# Mutating a minibinder against a bacterial nucleotidyltransferase

Target, a bacterial nucleotidyltransferase or one domain of it: MIQIPQKEIEALCKKWKIDNLSLFGSALRKDFSEKSDVDLLFTFSKKVRYGFFELSKIQMELEKLLGRNVDLVSKKGIEASRNHLRREEILKSARVIYEER

Starting binder, 80 residues: MNYGEKKIIQEYAEAVRIQTRNLKKYRKNPEAFPQSVEEVVKDVEDYIEFWKNSGLLTPLLEPPFAELEAALEELKKVLQ

This is the structural model for those sequences.
């Protein structure tokens, strides 16, 4: 199971105004390895609107903190997904690693 | 003029490279992205055109601008 650098993750989420950051997918499974990507589900504060530039920078910063490639998935994007089975699996299985108070 | 613009262009090129990597993965999960890849390509093309028309491309900015153009070409190849 991946080790989470909690203090650094909290600082990053506060910097970028991320309200919730959660693990899902392979990071929660027993076959997770050093080469596995990390799947993260996120929500942003309503006060920000980010495009690809900001999301790419957040992704790069998370990859530096976790030492591996990161796949960022928007909770709003998944909730709007027409793939209802995948939506339910992700939202039900996600494990919170940061939540803004 | 100037150091700040060089850094911004470099960061933009890096962001485009990240998008290319994501496209290779997210072809299976297109709904995870907030922008379509076509929208990203258009935004980058508009940014490049702004610089080409600006008269502001000093010799200091030529290397990072060339990196941005190369990154865009790689992204376009993945769309094919």

The site centres on a target helix carrying the nonpolar Phe52, Phe53, Leu55 and Met60 alongside the polar Ser56, Lys57, Gln59 and Glu63. Beside it lie a strand with Asp71, Val73 and Ser74, and another helix with Arg86. The binder meets this surface with its first helix, the following loop and part of its second helix.

All structures and effects on binding described here are computed, not measured. Each variant is compared with the parent sequence, the best design up to that point.

## Arg21Gln

What happens when this first-helix arginine loses its charge? Predicted binding is essentially unchanged, and the parent sequence stays. Arg21 forms a salt bridge with target Glu63, whereas glutamine finds no lasting partner. Binder Glu11 also loses its bridge to target Lys57, while binder Tyr26 and Ala32 gain contacts with target Val73 and Ser74. The Glu63 bridge seems dispensable here, perhaps because these gains offset it.

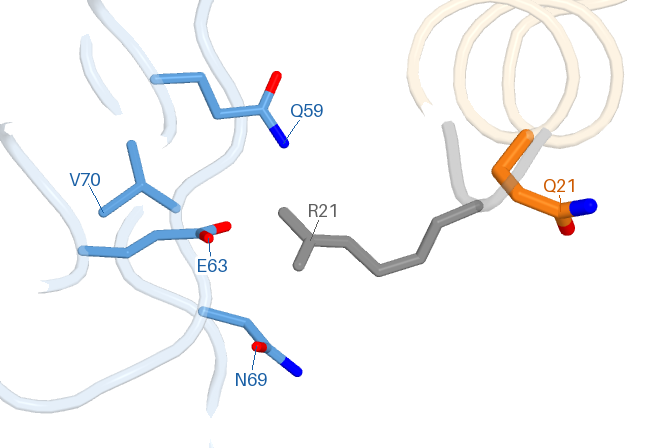
Arg21Gln near target Gln59, Glu63 and Asn69, with the old side chain gray, the new one orange and target residues blue. These views use one predicted model apiece and draw its polar contacts as dashes; some don't hold up in repeat predictions, and the text doesn't count them.

## Tyr12Leu + Pro34Ile

How do two branched aliphatic replacements fare? The variant is predicted to bind far worse. In the parent sequence, first-helix Tyr12 lies against target Phe52 and Phe53, and loop residue Pro34 against target Leu55. The variant cannot be placed reliably, so its contacts are unknown. Losing either the aromatic ring or proline's restraint on the loop could be responsible.

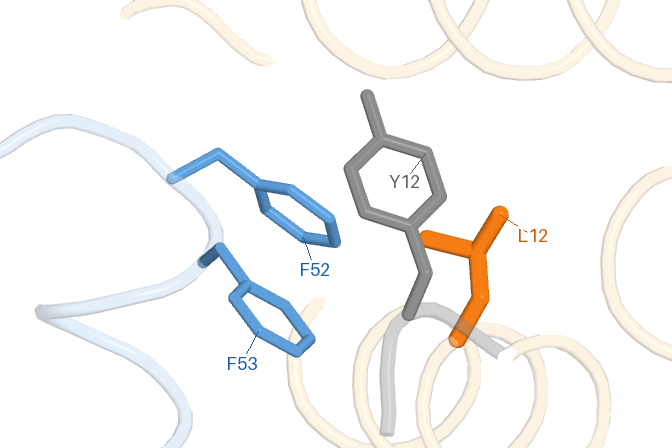
Tyr12Leu beside target Phe52 and Phe53.

## Glu11Gln + Asn22Trp + Gln35Asn

What comes of changing three polar residues together? Predicted binding is reduced, and the binder's position becomes uncertain. Glu11 normally touches target Phe53 and pairs with Lys57. Further along the helix, Asn22 hydrogen-bonds to target Gln59, and in the loop Gln35 bonds to the backbone of target Phe52. Lost charge, added bulk and shorter reach are all plausible causes.

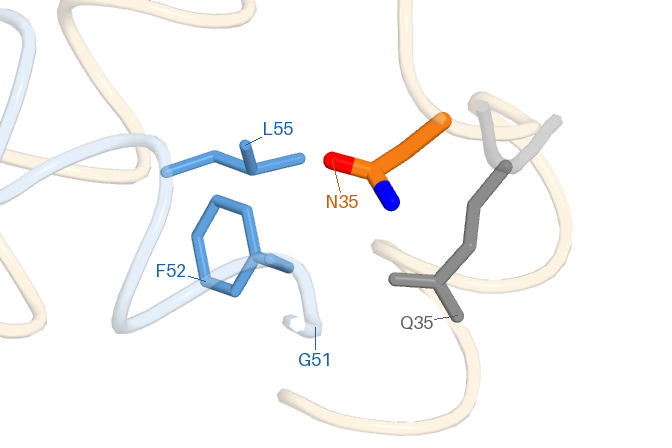
Gln35Asn near target Gly51, Phe52 and Leu55.

## Tyr12Ser + Glu14Phe + Pro34Val

What if the first helix gives up one ring and gains another while the loop loses a proline? This is expected to hurt badly, and no dependable arrangement emerges. Serine is too small to cover target Phe52 and Phe53 as Tyr12 does. Phenylalanine might suit Glu14's neighbour, target Met60, but any benefit is hidden. Binder Pro34, which meets target Leu55, again changes along with Tyr12, so their roles cannot be separated.

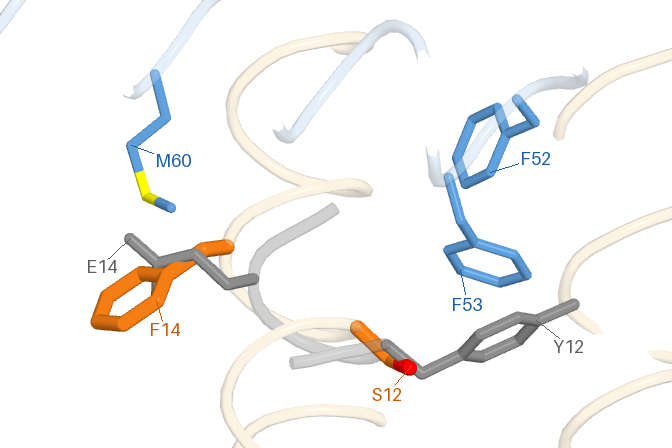
Tyr12Ser and Glu14Phe with target Phe52, Phe53 and Met60.

## Glu11Thr + Glu31Gly

How does the binder respond to losing two glutamates? It is predicted to bind worse, with no well-defined placement. Helical Glu11 pairs with target Lys57, and loop residue Glu31 with target Arg86. Neither replacement can form a salt bridge, and glycine may also loosen the loop.

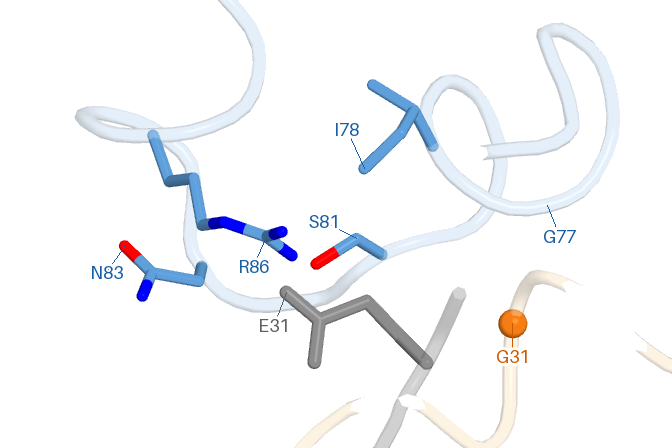
Glu31Gly near target Ile78, Ser81 and Arg86.

## Ile18Met + Arg21Gln + Ala32Val

What follows when two nonpolar changes join Arg21Gln? Predicted binding is reduced, and the modelled complex is unreliable. In the parent sequence, first-helix Ile18 nestles among target Ser56, Gln59 and Met60, while loop residue Ala32 touches target Val73. Arg21Gln is neutral alone, so suspicion falls on the flexible methionine or the bulkier valine.

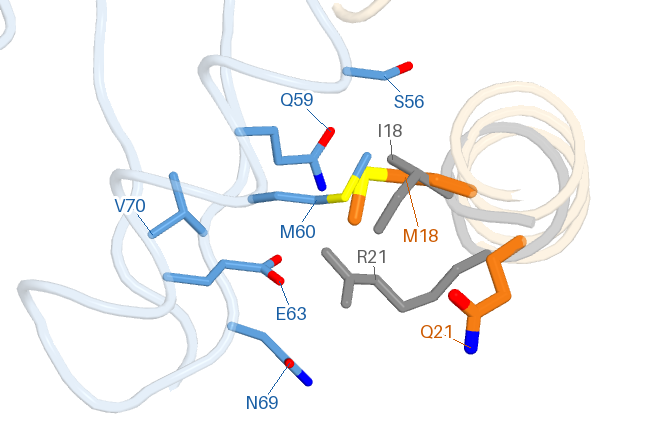
Ile18Met and Arg21Gln with target Ser56, Gln59, Met60 and Glu63.

## Gln35Tyr + Val40Ile

What do larger side chains in the loop and second helix achieve? Predicted binding stays about the same, so neither mutation is kept. Tyr35 trades glutamine's hydrogen bond to the target Phe52 backbone for packing against target Leu55, which binder Pro34 stops touching. Ile40 meets target Phe52 just as valine does. Contacts appear to be exchanged with no net gain.

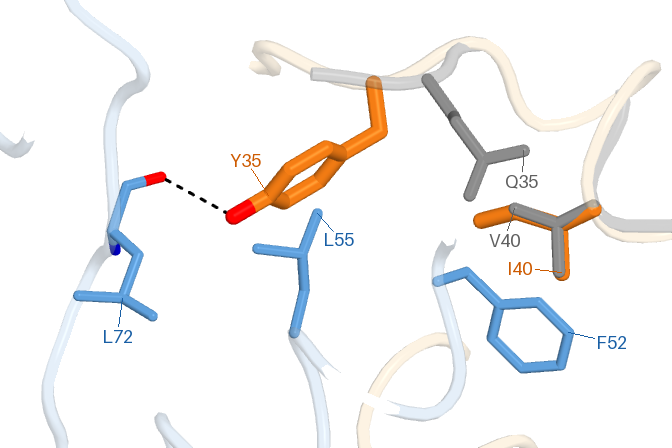
Gln35Tyr and Val40Ile near target Phe52, Leu55 and Leu72, with the old binder overlaid on the new pose.

## Ile18Gln + Arg21Glu + Val40Leu

How does a polar swap fare alongside a charge reversal and a longer side chain? Predicted binding falls sharply, leaving no trustworthy structure. Gln18 removes nonpolar surface next to target Met60, and Glu21 would face the like charge of target Glu63. Leu40 reshapes the second helix's contact with target Phe52. Any of these could contribute.

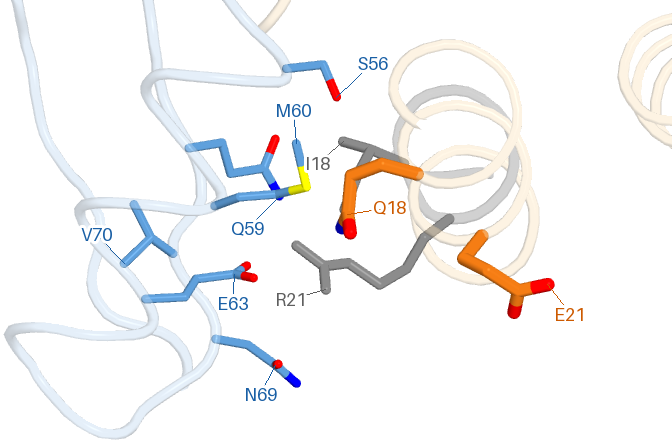
Ile18Gln and Arg21Glu with target Gln59, Met60 and Glu63.

## Ala15Asp + Arg21Gln

What does an acid at position 15 do in company with Arg21Gln? The pair is expected to hurt severely, and the binder has no clear position. First-helix Ala15 sits against target Phe52 and Phe53, with a backbone hydrogen bond to Ser56. Since Arg21Gln alone makes little difference, aspartate is the likely cause: burying a charge beside aromatic rings is costly.

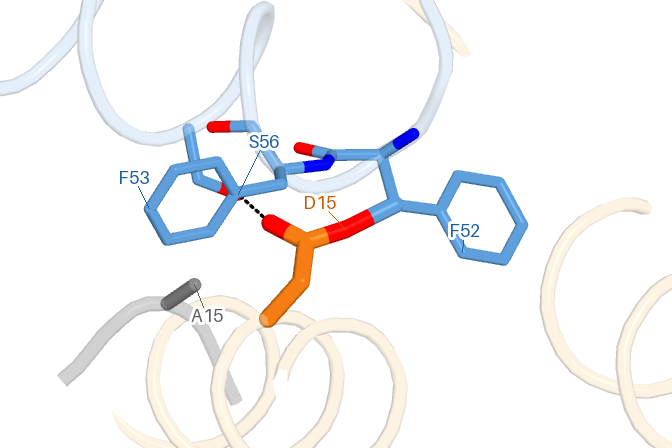
Ala15Asp beside target Phe52, Phe53 and Ser56.

## Tyr12His + Gln19Leu

What results from a smaller ring and a new leucine in the first helix? The variant is predicted to bind worse, and its placement is doubtful. Histidine offers target Phe52 and Phe53 less nonpolar surface than Tyr12, while the original Gln19 only grazes target Phe52 and Ser56. Every Tyr12 replacement so far accompanies a loss, though none is tested alone.

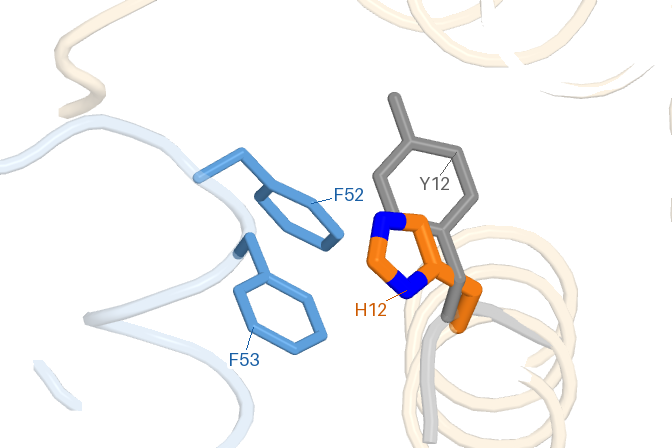
Tyr12His beside target Phe52 and Phe53.

## Glu11Val + Asn29Arg + Gln35Glu

What is the effect of redistributing charge across helix and loop? Predicted binding is reduced, with no reliable structure to inspect. Val11 cannot pair with target Lys57. Arg29 puts a positive charge where asparagine hydrogen-bonds to target Arg86, and Glu35 lacks the donor group glutamine can offer the target Phe52 backbone. Their separate costs are unknown.

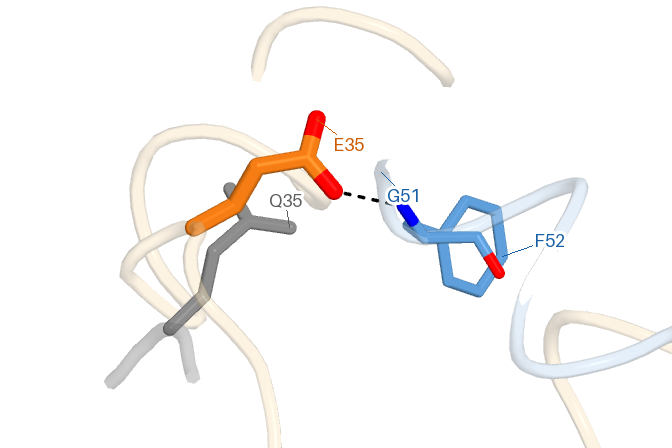
Gln35Glu near target Gly51 and Phe52.

## Asn29Tyr + Ala32Asp

How does the loop take a ring and an acid? Predicted binding is improved, and this variant becomes the parent sequence. Tyr29 packs against target Arg86 in place of asparagine's hydrogen bond. Asp32 keeps alanine's contact with target Val73, adding a salt bridge to Arg86 and a backbone-to-backbone hydrogen bond with Ser74. Binder Gln35 also reaches target Gly51. Arginine's flat, positive head suits both rings and carboxylates, so either mutation or both may help.

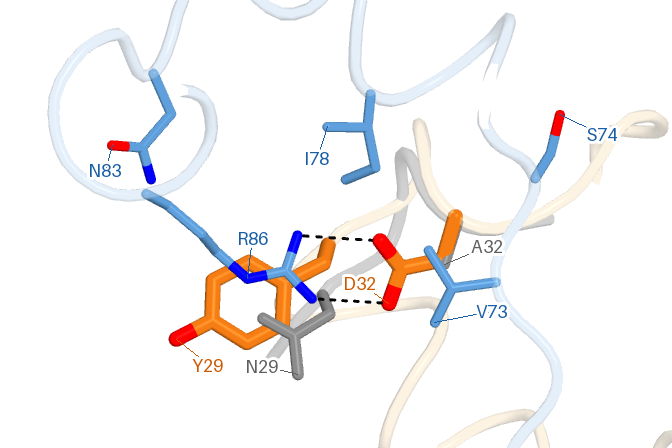
Asn29Tyr and Ala32Asp with target Val73, Ser74 and Arg86.

## Ala15Phe

What happens when this small first-helix residue becomes a large aromatic one? The variant is predicted to bind far better and is the new parent sequence. Where alanine touches target Phe52, Phe53 and Ser56, phenylalanine lies across Ser56, Lys57 and Met60.

The neighbours adjust. Binder Gln19 gains contact with target Phe53, and Asn22 with Phe52. Binder Glu11 leaves target Phe53 and Lys57, and Tyr12 leaves Phe52. Burying the ring against methionine and lysine's hydrocarbon stem probably outweighs these losses.

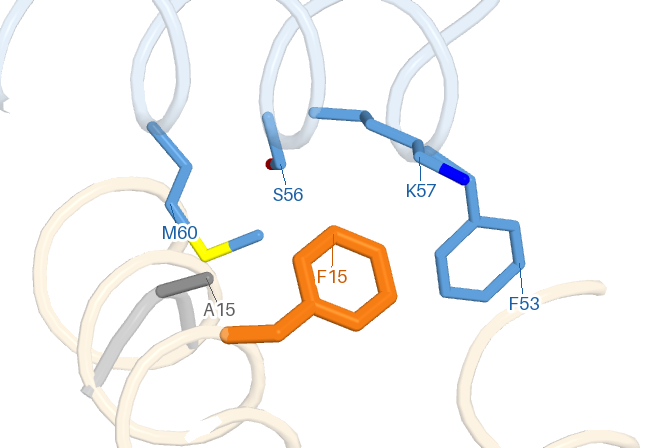
Ala15Phe with target Phe53, Ser56, Lys57 and Met60, the old binder overlaid on the new pose.

## Met1Gln

What does changing the binder's first residue do? Predicted binding is greatly reduced, and the arrangement becomes uncertain. Met1 has no persistent contact with the target, so the interface does not explain this result.

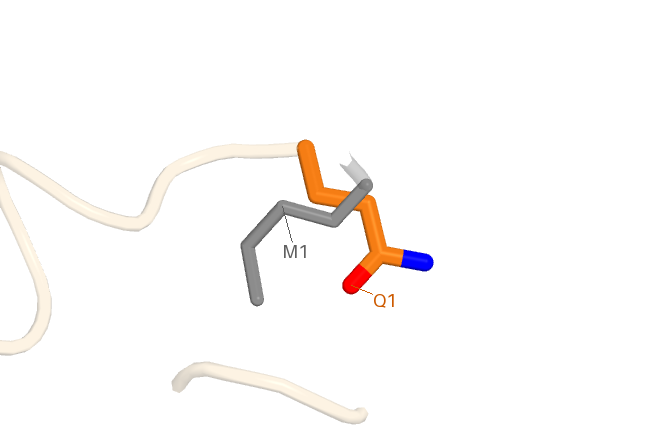
Met1Gln, with no target residue close enough to show.

## Ile18Phe + Asp32Phe

How do two further phenylalanines fare? They are expected to hurt substantially, and no convincing complex forms. Phe18 may crowd the space isoleucine occupies among target Ser56, Gln59 and Met60. In the loop, Phe32 cannot keep aspartate's salt bridge to target Arg86. Either could account for the loss.

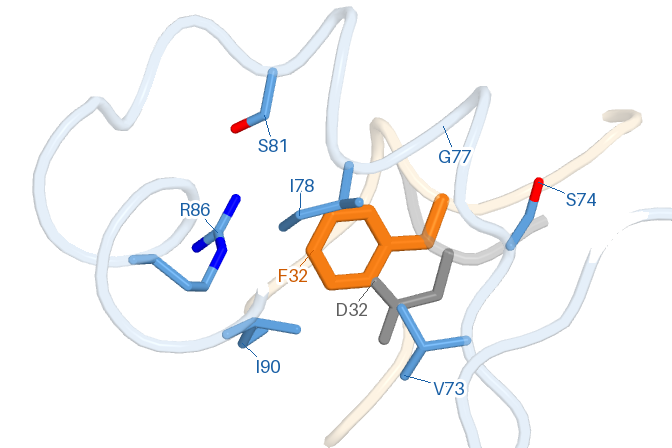
Asp32Phe near target Val73, Ser74 and Arg86.

## Phe15Tyr + Ile18Val + Val37Ile

What do three conservative swaps add up to? The binder is predicted to bind much worse and cannot be positioned with confidence. Tyr15 adds a hydroxyl to the ring lying on target Ser56, Lys57 and Met60, and Val18 shortens the neighbouring side chain. Second-helix Val37 has no regular target contact to lose. This variant alone cannot assign the blame.

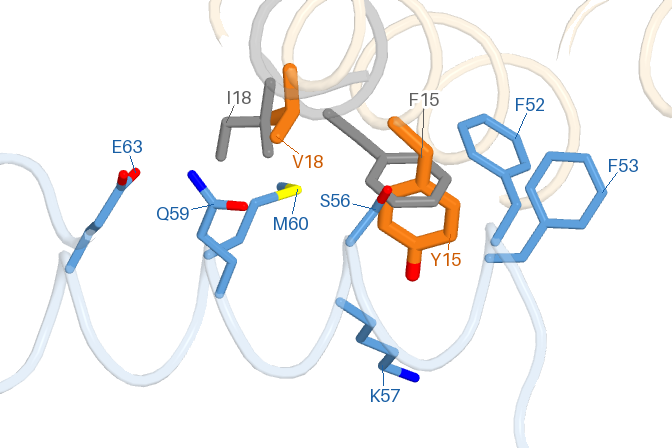
Phe15Tyr and Ile18Val with target Ser56, Lys57, Gln59 and Met60.

## Ile18Val

And what does the valine do by itself? Predicted binding again drops steeply, with no dependable placement. Valine is just one carbon smaller, which suggests that isoleucine fits closely against target Ser56, Gln59 and Met60. The losses in variants carrying methionine, glutamine or phenylalanine here are consistent with a need for that shape. Ile18Val could explain the previous result too, leaving Phe15Tyr unresolved.

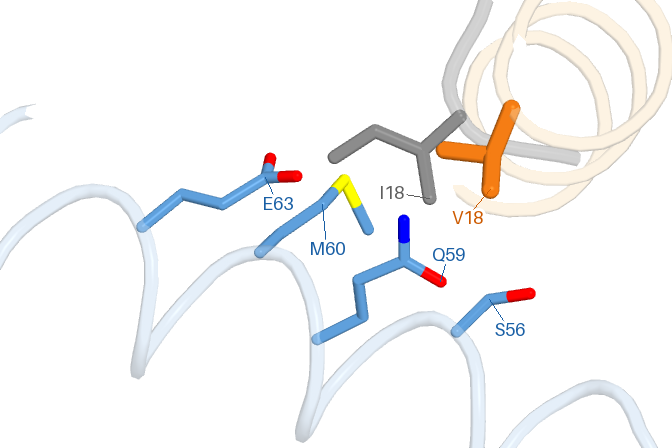
Ile18Val among target Ser56, Gln59, Met60 and Glu63.

## Gln19Met + Lys25His + Tyr26Met

What comes of remodelling the later turns of the first helix? The combination is expected to help, and all three mutations enter the parent sequence. Met19 touches target Phe52 and Phe53 as glutamine does, but its nonpolar side chain plausibly suits them better. His25 rests against target Asp71, giving up lysine's salt bridge there and its hydrogen bond to the target Leu72 backbone. Neither Tyr26 nor Met26 holds a contact with the target at this stage. No one mutation can be credited.

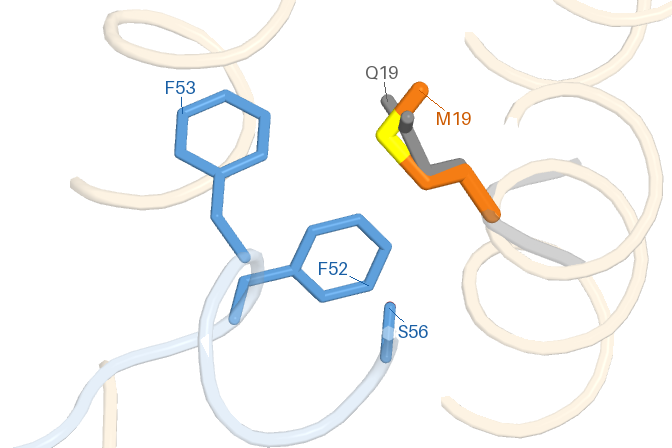
Gln19Met beside target Phe52, Phe53 and Ser56.

## Leu23Arg

What if this first-helix leucine becomes charged? Predicted binding is strongly reduced, the binder's placement is unclear, and the mutation is dropped. Leu23 lies against target Phe52, and arginine probably disrupts that nonpolar packing with a charge that needs water.

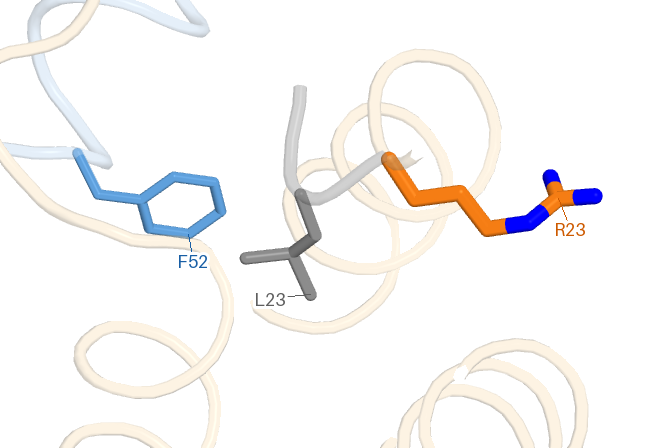
Leu23Arg beside target Phe52.

## The best design and what the target wants

The best design carries Ala15Phe + Gln19Met + Lys25His + Tyr26Met + Asn29Tyr + Ala32Asp. It has a confidently modelled interface and is predicted to bind far better than the starting binder.

Final sequence: MNYGEKKIIQEYAEFVRIMTRNLKHMRKYPEDFPQSVEEVVKDVEDYIEFWKNSGLLTPLLEPPFAELEAALEELKKVLQ

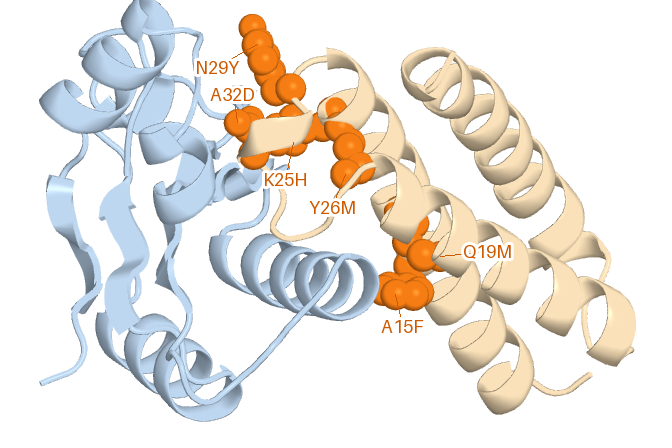
The whole final complex, with the target pale blue, the binder pale orange and side chains that differ from the start as orange spheres.

The predictions favor close nonpolar packing along the target's central helix. The clearest preferences are phenylalanine at binder position 15, over target Ser56, Lys57 and Met60, and isoleucine at 18, against Ser56, Gln59 and Met60. Target Phe52 and Phe53 appear to want hydrophobic cover, supplied by binder Met19, Leu23, Phe33, Val40, Val44 and Tyr47.

Around this core, the predictions favor a loop that offers target Arg86 a ring and negative charge through Tyr29, Glu31 and Asp32, though their individual contributions are untested. Binder Asn22 and Gln35 add hydrogen bonds, while positions 21, 25 and 35 seem more tolerant of change.

The predictions argue against an acid at binder position 15, arginine at 23 and any shortening of Ile18. They also give reason for caution in replacing Tyr12 or Pro34, which are only changed in combination, and Met1, whose apparent importance is unexplained.